Designing a minibinder against vitelline membrane outer layer protein 1 homolog

The starting design is a 64-residue minibinder that lays its third strand along a strand of the target, vitelline membrane outer layer protein 1 homolog. All structures and outcomes here come from computation, not measurement, and may not reflect real binding.

Target sequence: MEQGTAATLLLLLCAGCCRHSQADLVPVIEVTNGGPWGDWAWPEMCPDGYLASGFSLKVEPVQGISADDTALNGIRLHCTRGAAQHVVESKSGRWGAWSEPVWCPDRGFLTAFALRVEAAETPGDNTAANNVRFRCSDGSELEGPGLSWGEFGEWSDACSKGVCGLQTKIEAPRGLGDDTALNDLRLFCCRA

Starting design: MTKEEVLKAVEEAYREGDLPYNDQTPAKITDIIIIDKGGYYEITLIAGKKVKRIIIFKRPRRRQ

Computed backbone of the complex, before any changes:
């Protein structure tokens, strides 16, 4: 008997302490084809206990807009916990309208992403993300209602449970010409 | 916050299966860069040519 009960109590106490310390460490997933311009805005997290089950995009309206305008100006995560929902966004560009949400099937969660970006053959050129796609926890894929030019890069790493926050890389307004544009994206992983 | 504190937290997260990095073990980390962003730390983990990121909030999220 001698080691069973006492060892169990010690392990429970140690696990409790370690969980409190670990609650603040948030892994980041990212891609390699994001643009170099702009600044990382603030990290914006789902509330505690929520994970993202869907997303929506801020895109410029197709009607009356030139194909040369910025394609993707913002991303929202639609966080869920059971039936409860909460929408988060980091910094977004000024122009465009929010799309309807795209949801993982069967109450799944977003776990990984990839960005569609115009060719990176000219380093230092101003590039912007044109679309995004996500993997869901069941392995299905969702594609955003963004623009069709450029190429999707490689997938990010996958969160073990789900995405719980985001941070956008947005160019500051420069007066004439294009306003802010989303150039890159980071997503954050939580256990729920 | 010190590099040793970060490494300890990363090792614990790895043991718990919390890291999304499919090919990284903490033993391969050769450098850690810590940047203070005000409300959070931005952490860069370097393992040879591979680079991974973590953020650590200075104030715990509310559990409300």
């Amino acid at each position: 008997m001698e080691q069973g009960t006492a060892a169990t109590l010690l392990l429970l106490l140690c696990a409790g302490c370690c969980r409190h310390s670990q609650a603040d460490l948030v892994p980041v997933i990212e891609v390699t084809n994001g643009g170099p311009w702009g600044d990382w805005a603030w990290p914006e997290m789902c509330p505690d206990g929520y994970l993202a089950s869907g997303f929506s995009l801020k895109v410029e309206p197709v009607q009356g807009i030139s194909a040369d305008d910025t394609a993707l100006n913002g991303i929202r995560l639609h966080c869920t916990r059971g039936a409860a929902q909460h929408v988060v966004e980091s910094k977004s560009g000024r122009w465009g309208a929010w799309s309807e949400p795209v949801w993982c099937p069967d109450r799944g969660f977003l776990t990984a992403f990839a960005l569609r970006v115009e060719a990176a053959e000219t380093p230092g050129d101003n590039t912007a993300a044109n679309n995004v796609r996500f993997r869901c926890s069941d392995g299905s894929e969702l594609e955003g209602p963004g623009l069709s030019w450029g190429e999707f890069g490689e997938w990010s790493d996958a969160c073990s449970k789900g995405v719980c926050g985001l941070q956008t890389k947005i160019e500051a307004p420069r007066g004439l010409g294009d306003d802010t544009a989303l150039n890159d994206l980071r997503l954050f992983c939580c256990r729920a | 916050m010190t590099k040793e504190e970060v490494l300890k937290a990363v090792e614990e997260a790895y043991r718990e299966g919390d890291l999304p990095y499919n090919d990284q073990t903490p033993a391969k980390i050769t450098d850690i860069i810590i940047i203070d962003k005000g409300g959070y730390y931005e952490i860069t983990l370097i393992a040879g040519k591979k680079v991974k990121r973590i953020i650590i909030f200075k104030r715990p999220r509310r559990r409300q």

Binder Arg53 and Ile55 make backbone hydrogen bonds to target Val28 and Val26, while binder Pro20 rests on target Pro27, Ile29 and Cys189. Salt bridges join binder Asp18, Glu42, Lys52 and Arg53 to target Arg191, Arg186, Asp157 and Glu30, respectively. Below, residues belong to the binder unless marked as the target's. Each candidate is compared with the parent sequence, the best design so far.

Candidate 1. With tyrosine in place of both Ile55 and Arg61, the modelled complex seems more tightly bound. Tyr55 keeps the backbone bond and packs against target Val28, Pro43 and Phe188, adding hydrogen bonds to target Gln167 and Arg186. A ring tipped with a hydroxyl plausibly suits this partly greasy, partly polar patch. In a loop, Tyr61 trades a salt bridge with target Asp48 for packing and a hydrogen bond at target Pro43. Both changes carry forward.

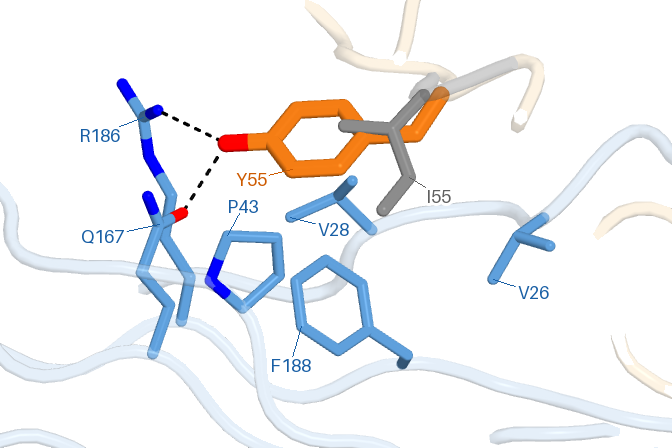
Tyrosine in place of Ile55, with the old side chain gray, the new one orange and target residues, including Gln167, Arg186 and Phe188, blue. These views use one predicted model apiece and draw its polar contacts as dashes; the discussion ignores those that don't recur across predictions.

Candidate 2. The mutant has arginine in place of Glu16, lysine in place of Tyr55 and leucine in place of Phe57; predicted binding is diminished. The strand slips, with Lys55 taking over Arg53's contacts and Leu57 moving into Tyr55's site. On the first helix, Arg16 faces target Arg191 with a like charge where there was a salt bridge. Either disturbance could contribute, and the parent stays.

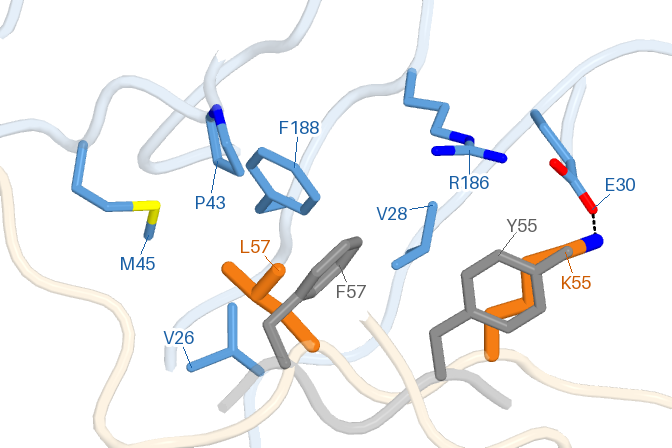
Lysine in place of Tyr55 and leucine in place of Phe57 near target Val26, Val28 and Glu30, with the old binder laid onto the new pose.

Candidate 3. The variant with threonine in place of Gly17, histidine in place of Lys52 and histidine in place of Arg63 is expected to lose affinity. His52 drops the salt bridge to target Asp157, and loop residue 17 loses its light touch on target Ser160. Residue 63 has no lasting contact either way. The cause cannot be pinned to one change.

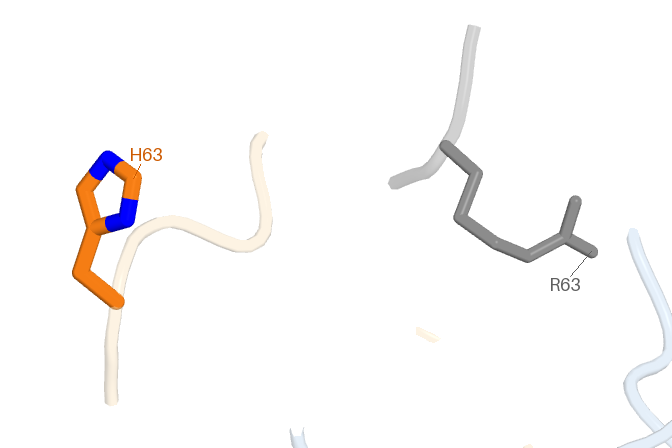
Histidine in place of Arg63, with the old binder laid onto the new pose and no target residue near enough to draw.

Candidate 4. For leucine in place of Ala9, glutamate in place of Asp18 and tyrosine in place of Arg53, the prediction is a far looser binder. Tyr53 loses the backbone bond to target Val28 and the salt bridge to target Glu30, settling around target Pro27 as the pose shifts. Glu18 no longer bridges to target Arg191, while Leu9 still meets target Leu25. The disrupted strand pairing is a likely cause.

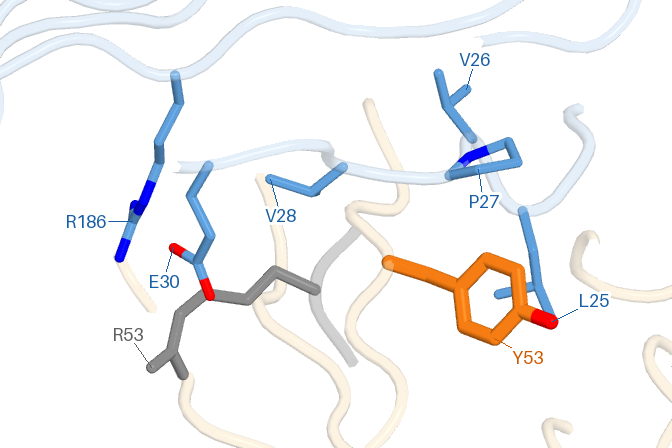
Tyrosine in place of Arg53, with target Leu25 to Val28, Glu30 and Arg186.

Candidate 5. With arginine in place of Ala9 and phenylalanine in place of Glu42, predicted binding strength is lower than the parent's. Phe42, on the second strand, lies against target Arg186 but cannot pair with its charge as glutamate did. Arg9 only grazes target Leu25, on which alanine packed.

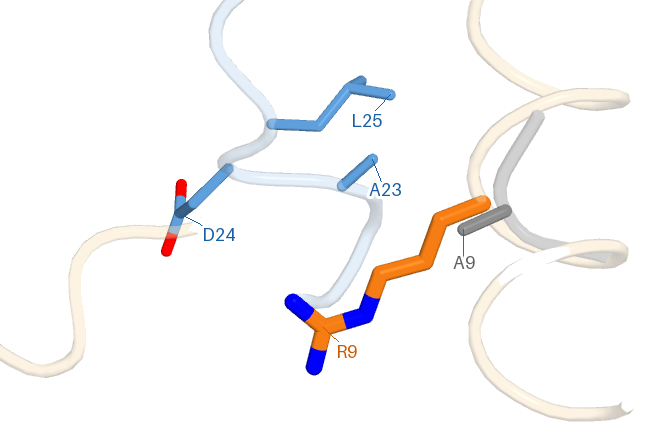
Arginine in place of Ala9, beside target Ala23, Asp24 and Leu25.

Candidate 6. With arginine in place of Ala9 and tryptophan in place of Val10, the modelled complex seems about as tightly bound, and the parent stays. Arg9 hydrogen-bonds to the backbone of target Ala23, while Trp10, like valine, merely brushes target Leu25. Since Arg9 is tolerated here, the lost Glu42 salt bridge becomes the likelier explanation for candidate 5.

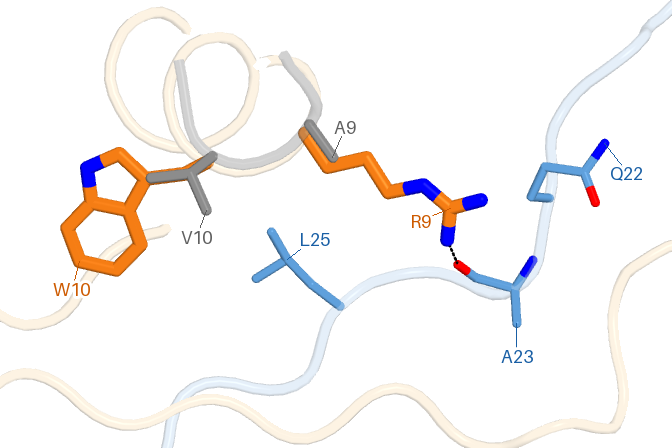
Arginine in place of Ala9 and tryptophan in place of Val10, near target Gln22, Ala23 and Leu25.

Candidate 7. The mutant has methionine in place of Glu16 and glutamine in place of Tyr61; predicted binding is roughly preserved. The salt bridge from residue 16 to target Arg191 disappears, as does residue 61's hold on target Pro43. Both seem dispensable, which hints that Tyr55 mattered more in candidate 1. Neither change is kept.

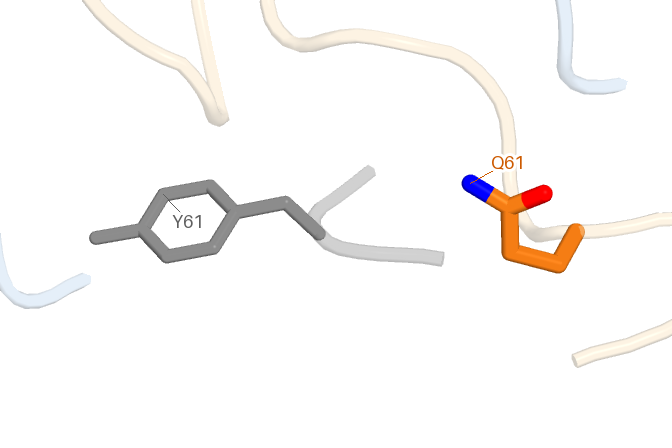
Glutamine in place of Tyr61, with the old binder laid onto the new pose and no target residue within drawing range.

Candidate 8. The variant with lysine in place of Asn22, alanine in place of Ile54 and proline in place of Arg59 is expected to gain affinity. Ala54 still packs on target Leu25, which Val10 now meets instead of Ala9. Lys22 just reaches target Asp157, and Pro59 makes no lasting contact. The contacts do not explain the gain well, though a smaller strand residue or a stiffer loop might help. All three changes enter the parent sequence.

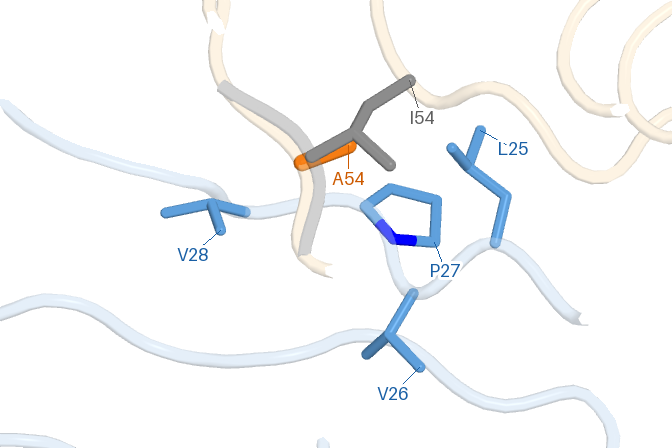
Alanine in place of Ile54, alongside target Leu25 to Val28.

Candidate 9. For leucine in place of Val10, asparagine in place of Lys52 and valine in place of Ala54, the prediction is a binder on par with the parent, which stays. Leu10 and Val54 keep the nonpolar packing on target Leu25, and Val54 adds target Pro27. Asn52 gives up the salt bridge to target Asp157 at no evident cost, so that loss alone may not explain candidate 3.

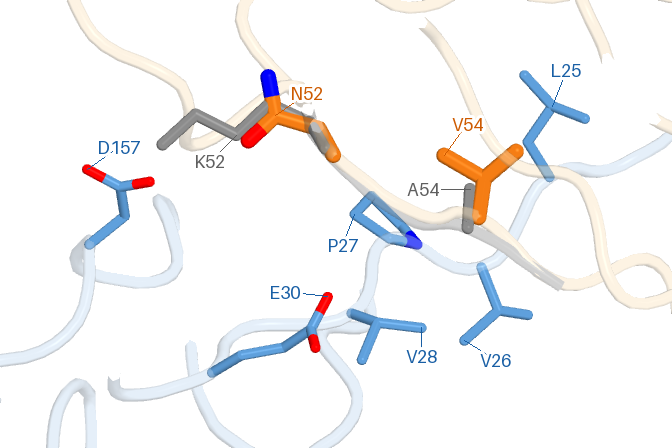
Valine in place of Ala54 and asparagine in place of Lys52, with target Leu25, Pro27 and Asp157 among the residues drawn.

Candidate 10. With leucine in place of Tyr14, tyrosine in place of Arg53 and phenylalanine in place of Tyr55, predicted binding strength is far lower. The pose shifts, and residues 53 and 55 both lose their backbone bonds, leaving Phe55 on target Leu25. Residue 14 stays clear of the target. Because Tyr53 also accompanied a shift in candidate 4, the missing hydroxyl at 55 cannot simply be blamed.

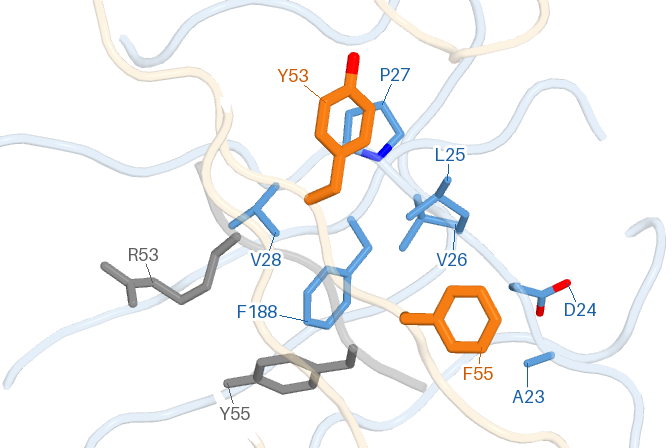
Phenylalanine in place of Tyr55 and tyrosine in place of Arg53, near target Ala23 to Val28 and Phe188.

Candidate 11. With leucine in place of Glu16, aspartate in place of Lys22 and valine in place of Lys52, the modelled complex seems just as tightly bound. Leu16 swaps its salt bridge for a backbone hydrogen bond to target Arg191. Val52 leaves target Asp157 and Asp22 brings a like charge near it, but Lys50 steps in with a salt bridge, perhaps compensating. The parent is retained.

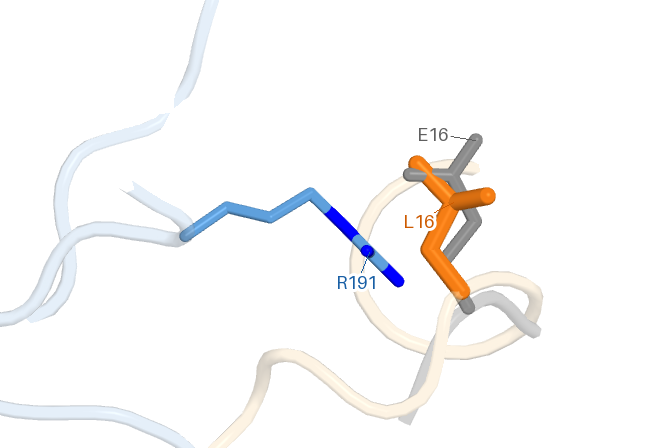
Leucine in place of Glu16, next to target Arg191.

Candidate 12. The mutant has histidine in place of Tyr21, tryptophan in place of Arg53 and leucine in place of Phe57; predicted binding is greatly diminished. His21 gains a hydrogen bond to target Asp157, but the pose shifts. Trp53 loses target Val28 and Glu30, and Leu57 leaves the nonpolar patch at target Val26, Pro43 and Met45. Again, an aromatic residue at 53 appears to unseat the strand.

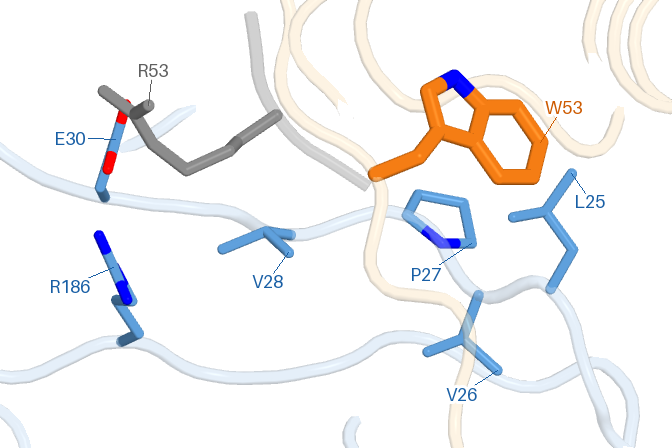
Tryptophan in place of Arg53, with target Leu25 to Val28, Glu30 and Arg186.

Candidate 13. The variant with arginine in place of Lys8, alanine in place of Pro20 and methionine in place of Ile56 is expected to lose affinity. Ala20 only skims the surface that proline covered at target Pro27, Ile29 and Cys189, and neighbouring Asp18 loses its salt bridge. Met56 keeps target Leu25, and residue 8 makes no lasting contact, so the loosened loop is the likeliest cause.

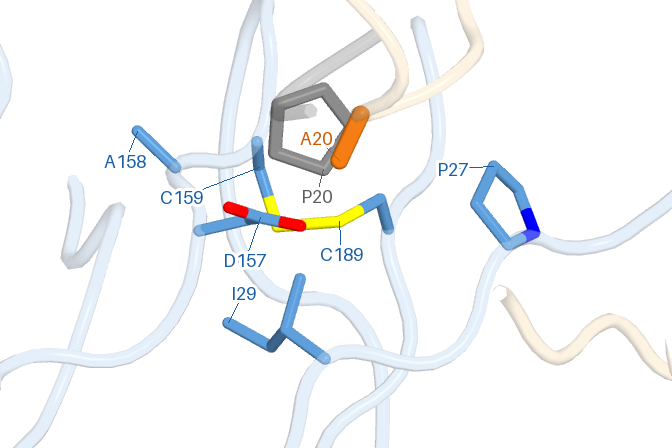
Alanine in place of Pro20, near target Pro27, Ile29, Ala158 and Cys189.

Candidate 14. For leucine in place of Glu16, valine in place of Pro20 and asparagine in place of Tyr55, the prediction is a looser binder. Leu16 behaves as in candidate 11, and Val20 preserves proline's contacts while reaching target Ala158 and Cys159. Asn55 retains only the backbone bond, losing the ring's packing and the hydroxyl's hydrogen bonds. That emptied site probably accounts for the decline.

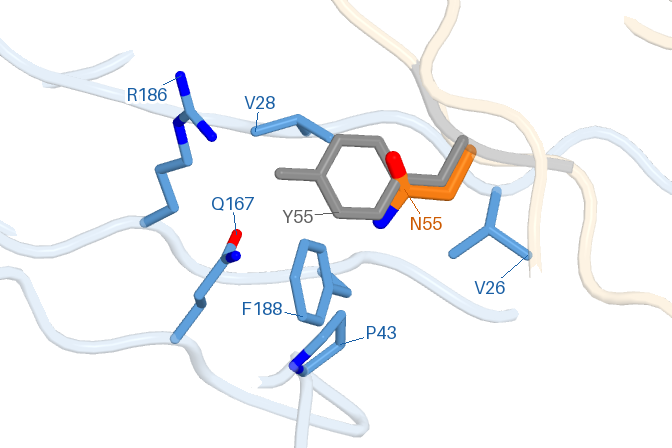
Asparagine in place of Tyr55, with target Val26, Val28, Pro43, Gln167, Arg186 and Phe188.

Candidate 15. With phenylalanine in place of both Ala54 and Ile56, predicted binding strength is lower. Phe54 moves from target Leu25 to target Val26 and Pro27, Phe56 meets target Asp24 and Leu25, and Val10 loses its packing. Two rings on one face of the strand may be too bulky around target Leu25.

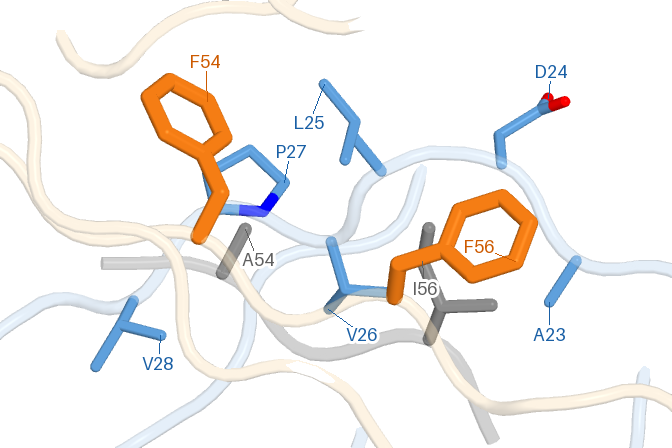
Phenylalanine in place of Ala54 and Ile56, along target Ala23 to Val28.

Candidate 16. With phenylalanine in place of Met1 and arginine in place of Glu42, the modelled complex seems much more loosely bound. Phe1 firms up a light contact with target Ala23. Arg42, however, turns the salt bridge with target Arg186 into a meeting of positive charges, and that repulsion is the probable cost.

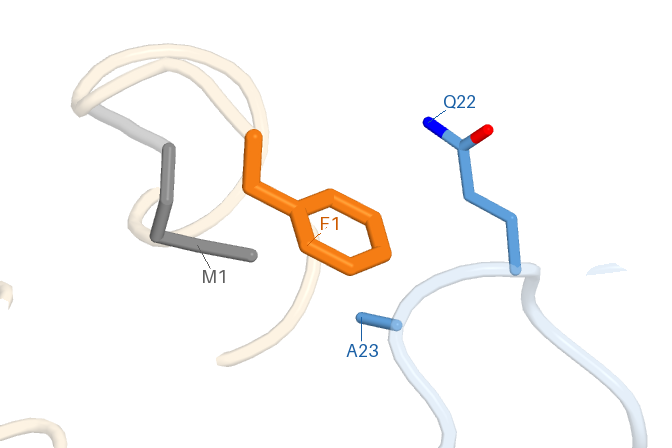
Phenylalanine in place of Met1, beside target Gln22 and Ala23.

Candidate 17. The mutant has glutamate in place of Lys8 and valine in place of Ile56; predicted binding is sharply diminished. The binder adopts a different pose, with Val56 leaving target Ala23 and Leu25 for Tyr55's site at target Val26 and Phe188. Residue 8 stays off the interface. The contacts do not reveal why such modest changes move the binder.

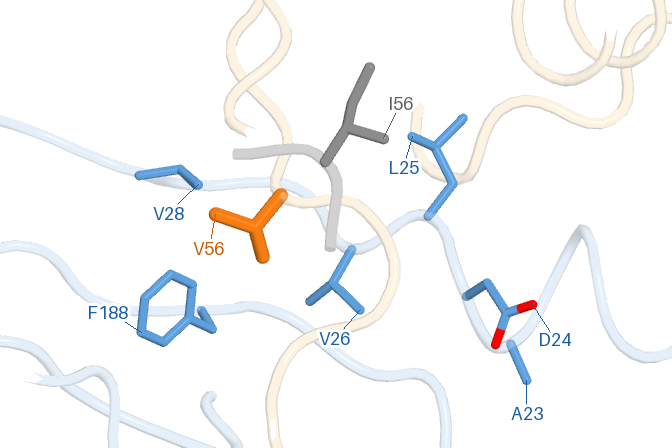
Valine in place of Ile56, with target Leu25, Val26, Val28 and Phe188 among the residues drawn.

Candidate 18. The variant with lysine in place of Glu42 and glutamine in place of Arg53 is expected to lose affinity. Lys42 again sets a positive charge against target Arg186. Gln53 forfeits the salt bridge to target Glu30 but, unlike the aromatic replacements, keeps the backbone bond to target Val28. Either lost salt bridge could matter, and the parent stays.

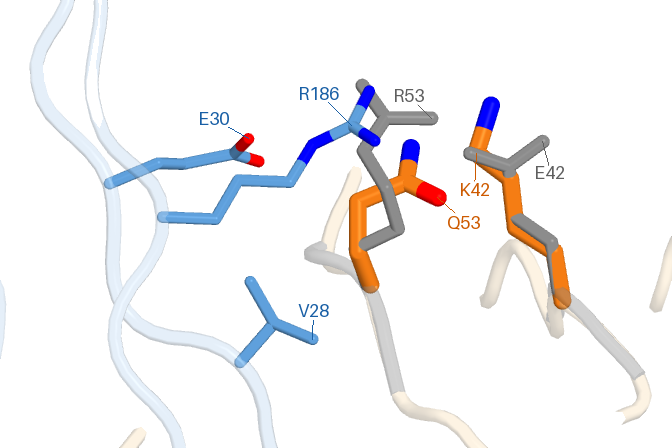
Glutamine in place of Arg53 and lysine in place of Glu42, near target Val28, Glu30 and Arg186.

The best design overall is candidate 8, which carries Lys22, Ala54, Tyr55, Pro59 and Tyr61. It is predicted to bind far better than the start, with a confidently modelled interface.

Final design: MTKEEVLKAVEEAYREGDLPYKDQTPAKITDIIIIDKGGYYEITLIAGKKVKRAYIFKPPYRRQ

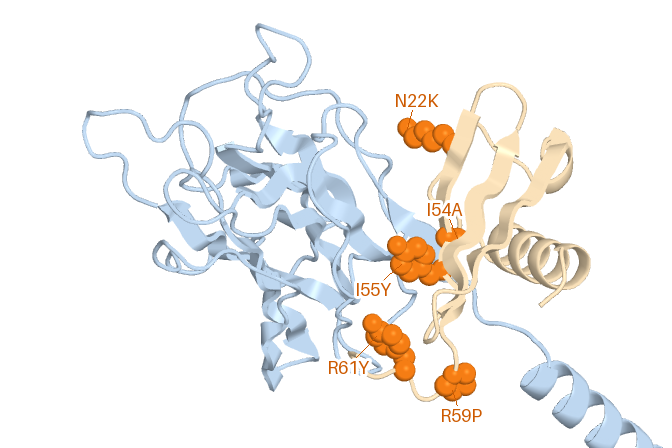
The whole final complex, with the target pale blue, the binder pale orange and side chains that differ from the start as orange spheres.

The predictions favor a binder whose third strand pairs with target Val26 and Val28 through residues 55 and 53. Position 55 does best with tyrosine, which packs on target Pro43 and Phe188 and hydrogen-bonds to target Gln167 and Arg186. Position 53 suits arginine, reaching target Glu30, and position 42 suits an acid facing target Arg186. Nonpolar side chains complete the interface: proline at 20, alanine or valine at 54, isoleucine at 56 and phenylalanine at 57. Positions 9, 10, 16, 52 and 61 appear more forgiving.

The predictions argue against aromatic residues at 53, positive charge at 42, lysine or asparagine at 55, alanine at 20 and paired rings at 54 and 56. Because every candidate combines changes, these preferences are inferences, and those seen repeatedly, at 42, 53 and 55, are the best supported.